# Mutations in a minibinder against elongation factor 1-beta

The target is elongation factor 1-beta from Methanococcus aeolicus.

Target sequence: MGIVMVKLKVMPVSPEVNKDELSAKIKETVESMDIICRNIEVEPLAFGLYAVFPLIEMEEKEGGTEPVEEALANLDDVESVESVEVSLV

Starting binder sequence: SRRRRLEELRREWERLKRRYGLSGPAAEEMFDRLREIFEEAERDPENGERRLIERVAELSREARRDPRFDENIPRAAGALLHFALRLLAQ

Folding the sequences together gives this model.
Amino acid sequence: MGIVMVKLKVMPVSPEVNKDELSAKIKETVESMDIICRNIEVEPLAFGLYAVFPLIEMEEKEGGTEPVEEALANLDDVESVESVEVSLV
Amino acid sequence: SRRRRLEELRREWERLKRRYGLSGPAAEEMFDRLREIFEEAERDPENGERRLIERVAELSREARRDPRFDENIPRAAGALLHFALRLLAQ
């Protein structure tokens, strides 16, 4: 089984969610699942709304990225999560 | 439906106007611009979210250079964009 790099897109529930606090919580959640969080980029979109893009490294597993996506989507300040890129290493 | 989603978008804007103390033609112009972009996004469901974000980002840059759009109008516009993205996801 190989190692995959996954770029996720995390949308906050509102523009007023603190981006640094949300990024820290995302990192904490990912790492609690024994997944390496390589970095997190924050992209401003418009009028103060932003998206957060964690880049994670994990082993190929049955179920893929669904468990980590679900864990992040369950955070109070998160509206949605999706994977936007998946690459084998 | 598209008509129902447009009615929800208007209702949310009325709520945001009360929240941010907005009134007058500049606030209505901002809504009209956002509504048009939302309608365009609805017509292309495959690319709607991406197009909504791209077009509103262009509007955001225009609004920065327009003195009619004070800081409260852009804040309300950001909240409406978030609401609009949720409507597209339904």

All structures and binding effects described here are computed predictions, not measurements.

1. The first candidate carries L59Y and G78Y, and the computed outcome is strongly negative for binding relative to the parent, the best design so far. In that parent, here the starting binder, L59 on helix 3 rests against target F47, while G78 on helix 4 only grazes target P15, A46 and F47. The candidate cannot be placed reliably on the target, so its contacts are unknown. A tyrosine ring may not fit where glycine lies so near the target's loops, but either mutation could be responsible. Neither is kept.

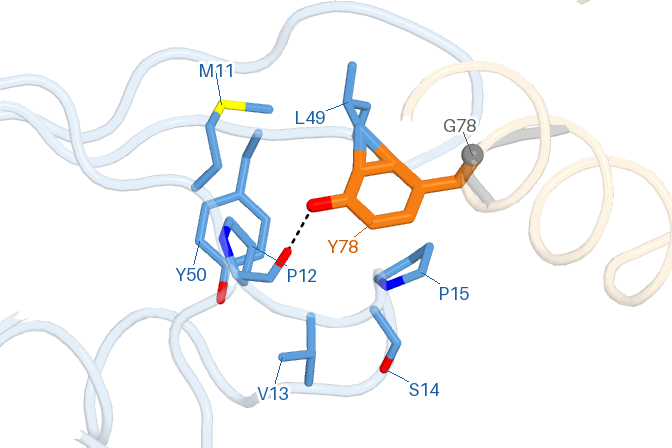
G78Y near target M11 to P15, L49 and Y50, with the parent laid onto the new pose, the old side chain gray, the new one orange and target residues blue. The close-ups each come from a single predicted structure, whose polar contacts are dashed; the text follows the consensus of the predictions, so the two can differ.

2. With S60W and G78E, the binder is predicted to bind far more weakly than the parent. Binder S60, on helix 3, ordinarily lies against target A46 and F47 and forms a hydrogen bond to the F47 backbone. No dependable binding mode emerges after the mutations. Tryptophan may be too bulky to reproduce the close approach of serine, and glutamate at 78 would bring both volume and charge to a largely nonpolar spot. The parent stands.

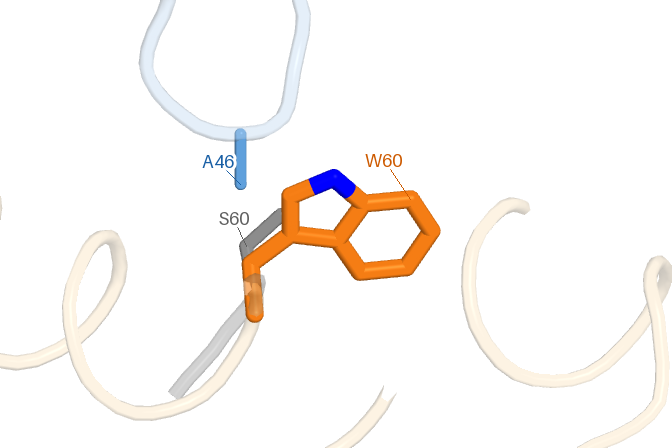
S60W and target A46, with the parent superimposed on the new pose.

3. S60E and L81Q may render the binder less potent than the parent, although this predicted loss is only probable. Binder E60 retains the contacts of serine, including the hydrogen bond to the target F47 backbone. On helix 4, Q81 stays against target L49, as leucine does, and adds a hydrogen bond to the backbone of target A46. Meanwhile, binder V56 loses touch with A46. That loss, or the cost of removing water from two polar side chains, may offset the new bond. The pair is set aside.

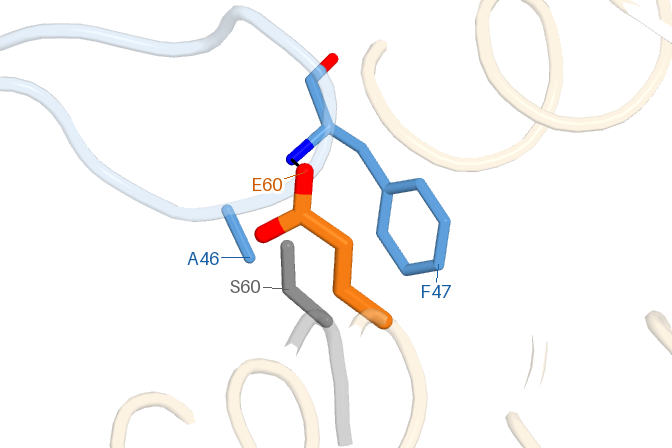
S60E beside target A46 and F47.

4. Against the target, Y20H and V56I make for a worse binder in the prediction. The parent's Y20, on helix 1, forms a hydrogen bond to target E16, and its V56, on helix 3, meets target A46 and F47. The candidate's placement is too uncertain to show what survives. The shorter histidine might fail to reach E16, or the extra carbon of isoleucine might crowd the F47 loop. Both mutations are dropped.

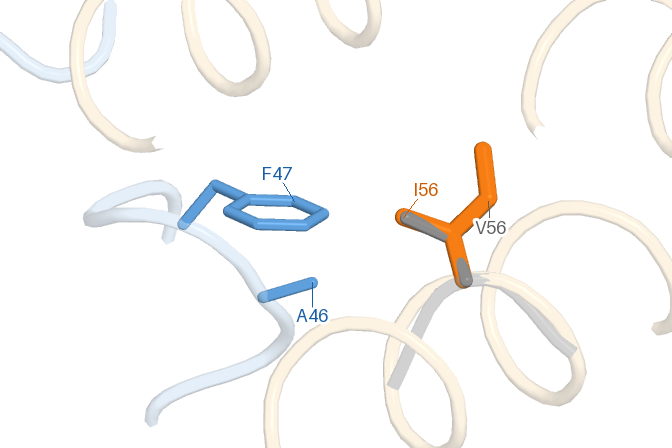
V56I beside target A46 and F47.

5. Modelling V56L, S60P and L81Y gives severely impaired binding. In the parent, these three residues hold one stretch of the target: V56 and S60 contact A46 and F47, and L81 contacts L49. The candidate has no well-defined position on the target. Proline removes the serine hydroxyl and tends to distort a helix, while leucine and tyrosine enlarge side chains that already touch the target. Any of these effects could contribute, and the parent is retained.

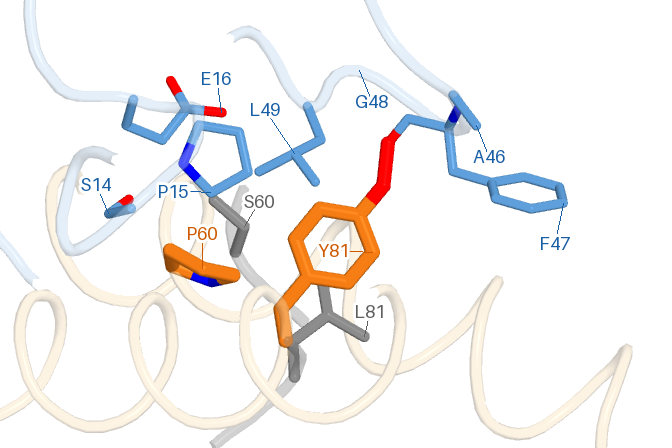
L81Y and S60P with target S14 to E16 and A46 to L49, the parent overlaid on the new pose.

6. For R19H, A57F and A77I, the computed outcome against the parent is strongly negative for binding. Before mutation, binder R19 on helix 1 forms a salt bridge with target E16, A57 on helix 3 skims target L45 and A46, and A77 on helix 4 touches target F47. No trustworthy complex is obtained afterwards. Histidine, shorter and mostly uncharged, is an unlikely substitute in the salt bridge, and phenylalanine may need more room than position 57 offers. The three effects cannot be separated, and the starting binder remains the parent.

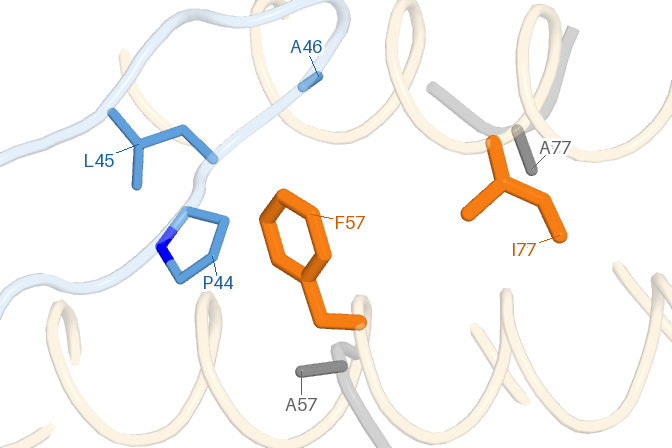
A57F and A77I with target P44, L45 and A46, the parent laid onto the new pose.

7. The candidate with A77I, G78A and H82A, all on helix 4, is predicted to bind more strongly than the parent. Binder I77 keeps the contact with target F47 and offers the ring a larger nonpolar surface. A78 settles against target P15 and F47, which glycine only brushes. At position 82, alanine gives up the histidine's hydrogen bond to the target P12 backbone and its contact with V13, but keeps L49 and now meets E79. Binder R75 also gains a salt bridge with target E16. Redistributing bulk along the helix may let it seat better, though no single mutation can be credited. This candidate becomes the parent.

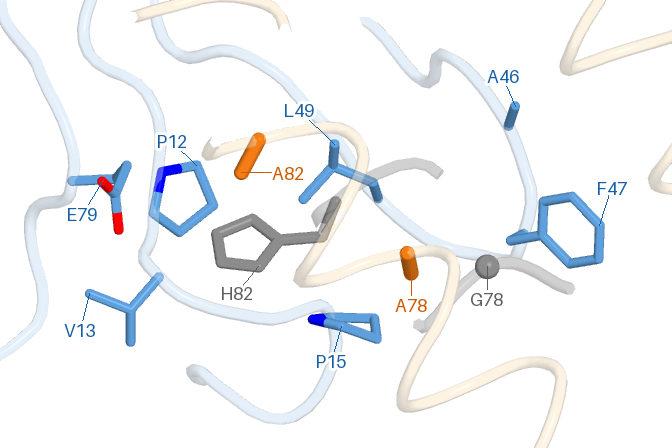
H82A and G78A among target P12, V13, P15, A46, F47, L49 and E79.

8. A82M is expected to render the binder far less potent than its new parent. Binder A82 fits against target L49 and E79, whereas the methionine candidate finds no reliable binding mode. As the only mutation, it accounts for the loss. Size alone is an incomplete explanation, since histidine occupies this position in the starting complex. The long methionine chain may instead have an unsuitable shape for the space as helix 4 now sits. Alanine stays.

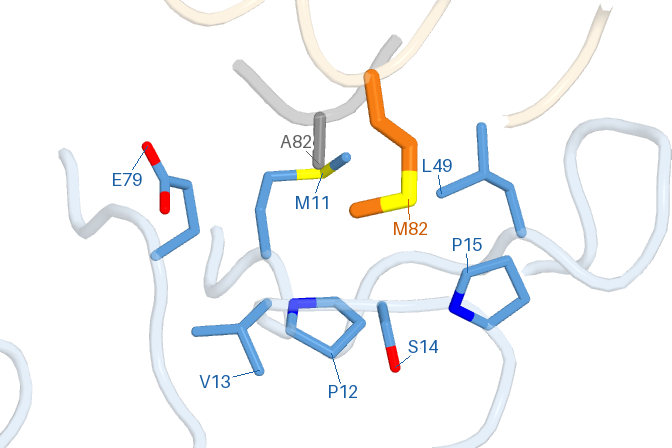
A82M with target M11 to P15, L49 and E79.

9. S60E and L81Q, applied to the current parent, make for a far better predicted binder. Binder S60 in this parent touches target F47 and forms a hydrogen bond to its backbone; E60 preserves both interactions and adds contact with target A46. Binder Q81, like leucine, lies against target L49. These modest differences do not fully explain so large a gain. The same pair is probably harmful in candidate 3, so its value appears to depend on the changes since made at binder positions 77, 78 and 82. Both mutations are carried forward.

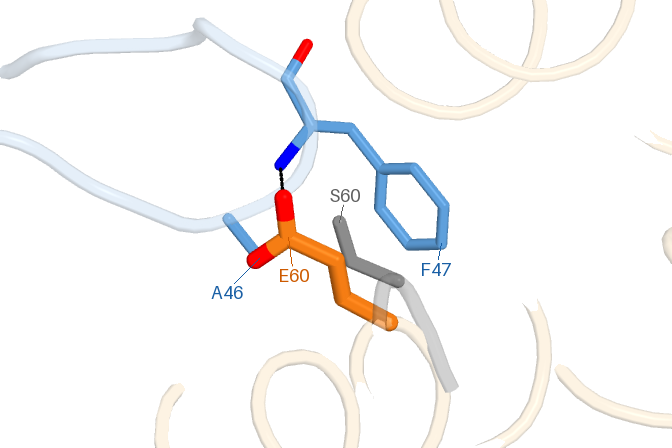
S60E alongside target A46 and F47.

10. The model's result for A79Q is impaired binding to the target. Binder position 79, on helix 4, touches target S14 with either side chain, and the differences arise elsewhere. Binder E49 gains packing against target K9, and Q81 gains a hydrogen bond to the target A46 backbone. However, binder Y20 loses both its hydrogen bond and its packing with target E16, and L59 parts from target F47. The longer glutamine may shift the binder enough to trade useful contacts for less valuable ones. A79 is retained.

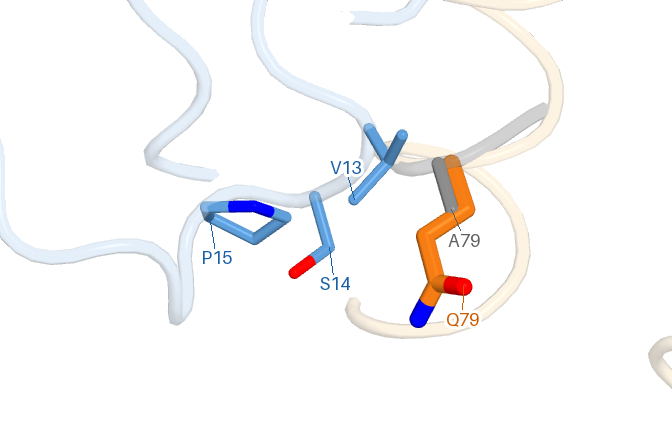
A79Q beside target V13, S14 and P15.

11. A78G restores the original glycine, and the computed outcome against the parent is positive for binding. Binder A78 presses on target P15 and F47, whereas G78 makes only glancing contact with these residues and L49. With the methyl group gone, binder Q81 gains a hydrogen bond to the backbone of target A46. Glycine may give the target's loops room to settle against helix 4. The result also suggests that candidate 7 owes its gain to A77I, H82A or both, rather than to G78A. This candidate becomes the parent.

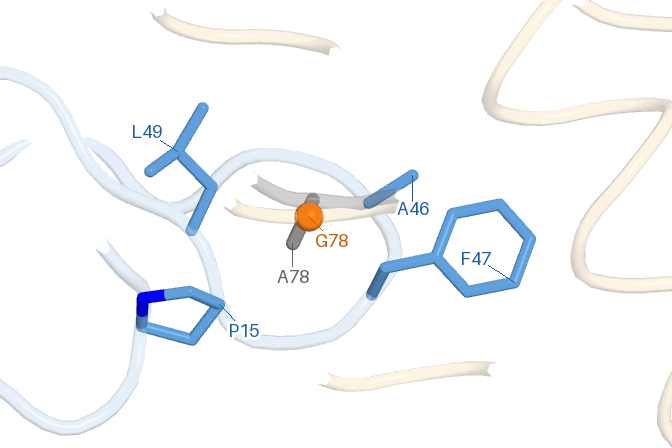
A78G with target P15, A46, F47 and L49.

12. With K17L, Q81M and A82L, the binder is predicted to bind about as strongly as the parent. Binder position 17, on helix 1, has no persistent target contact in either form. M81 replaces the hydrogen bond to target A46 with nonpolar contact and still touches L49. L82 also keeps target L49, while exchanging E79 for M11 and V13. Binder V56 regains target A46, but target E16 loses its packing with binder Y20 and R75 and its salt bridge with R75. The added nonpolar contacts may roughly balance these losses. Leucine is thus tolerated at 82 in this combination, unlike methionine alone in candidate 8. The parent is unchanged.

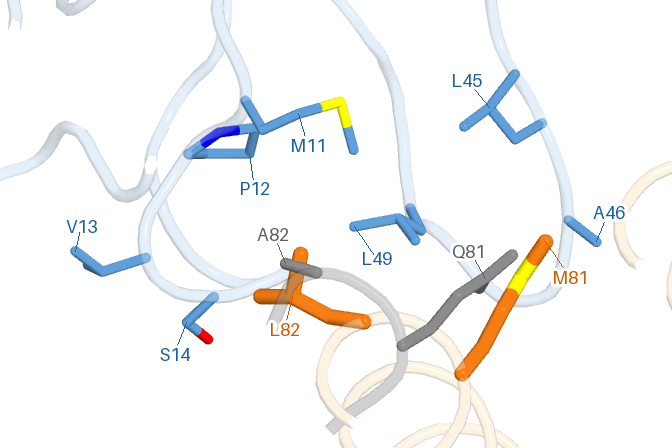
A82L and Q81M with target M11 to S14, L45, A46 and L49.

13. I77M is expected to leave the binder about as potent as the parent. Both side chains lie against target F47. Around that ring, binder M30 on helix 2 comes into contact, while L59 and A63 on helix 3 fall away. The pocket seems able to accommodate the phenylalanine with a different set of nonpolar neighbours, at no clear gain or cost. I77 is kept.

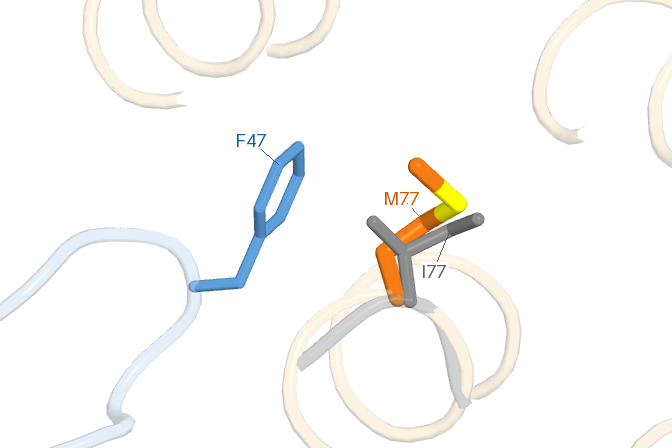
I77M beside target F47.

14. Against the target, E60M makes for a far worse binder in the prediction. The parent's E60 rests on target A46 and F47 and forms a hydrogen bond to the F47 backbone. With methionine, no credible arrangement of the complex is found. Methionine has a similar reach to glutamate but lacks its polar end. Since serine also supports the backbone bond, polarity may matter more than length at this position. The binder keeps E60.

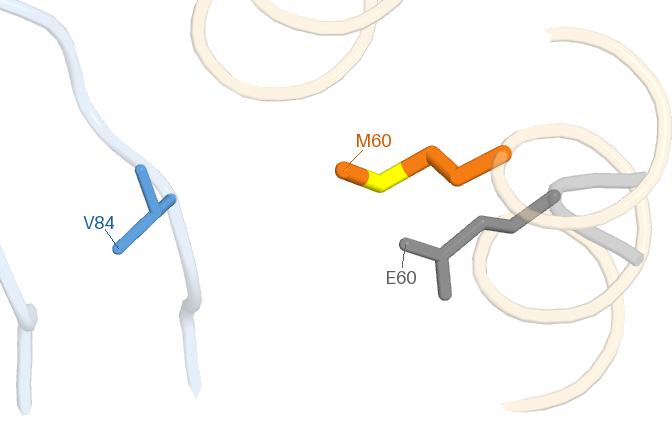
E60M and target V84, with the parent superimposed on the new pose.

15. Modelling A57I and P74L gives essentially unaltered binding. Binder position 57 only skims target A46, whether it holds alanine or isoleucine. On helix 4, L74 takes over the proline's contact with target F47. The salt bridge from binder R19 to target E16 disappears without an evident net penalty, perhaps because binder Y20 and R75 still engage that glutamate. The larger side chains gain no new partners, and neither is adopted.

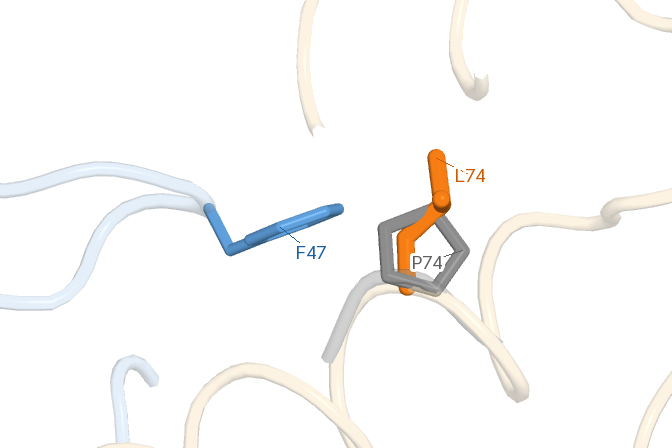
P74L beside target F47.

16. For L59R and I77L, the computed outcome against the parent is negative for binding. Binder L59 sits against target F47, but R59 scarcely reaches it. L77 maintains the isoleucine's contact with the ring, and binder F69 joins in, while A63 and P74 lose contact. A charged side chain in this nonpolar pocket is a plausible cause, although the altered branching at 77 may contribute. Both mutations are rejected.

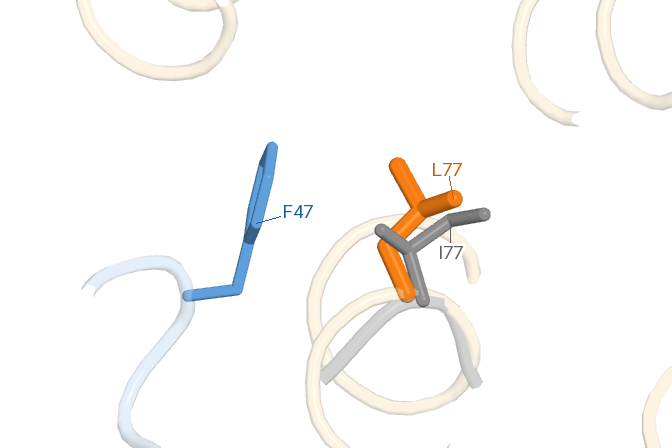
I77L beside target F47.

The best design overall is candidate 11. It differs from the starting binder by S60E, A77I, L81Q and H82A, and is predicted to bind far better, with a well-defined interface.

Final binder sequence: SRRRRLEELRREWERLKRRYGLSGPAAEEMFDRLREIFEEAERDPENGERRLIERVAELEREARRDPRFDENIPRAIGALQAFALRLLAQ

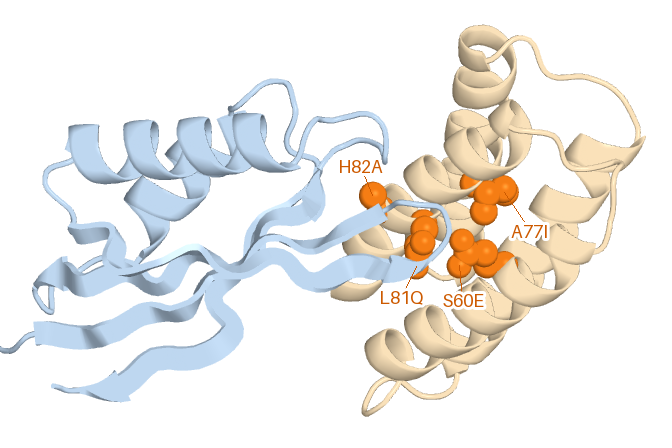
The final complex, with the target pale blue, the binder pale orange and the side chains that differ from the start shown as orange spheres.

The predictions favor a nonpolar pocket around target F47, formed by binder V56, L59, A63, P74 and I77, with I53 covering nearby target L45. This pocket tolerates some nonpolar exchanges, such as methionine at 77 or leucine at 74. Beside it, polar residues engage the target backbone: binder E60 bonds to F47 and Q81 to A46. That pair is favored only after helix 4 is remodelled. Along that helix, small residues are preferred, with glycine at 78, alanine at 79 against target S14, and alanine at 82 against target L49 and E79, although leucine at 82 is tolerated in one combination.

Charged and polar contacts complete the modelled interface. Binder R19, Y20 and R75 engage target E16, binder R86 pairs with target E79, and binder E49 pairs with target K9, despite lying near the like charge of target E82. The predictions argue most directly against methionine at binder position 60 or 82 and glutamine at 79. Large residues at 78, tryptophan or proline at 60, and arginine or tyrosine at 59 also appear best avoided, though that evidence comes only from combined mutations.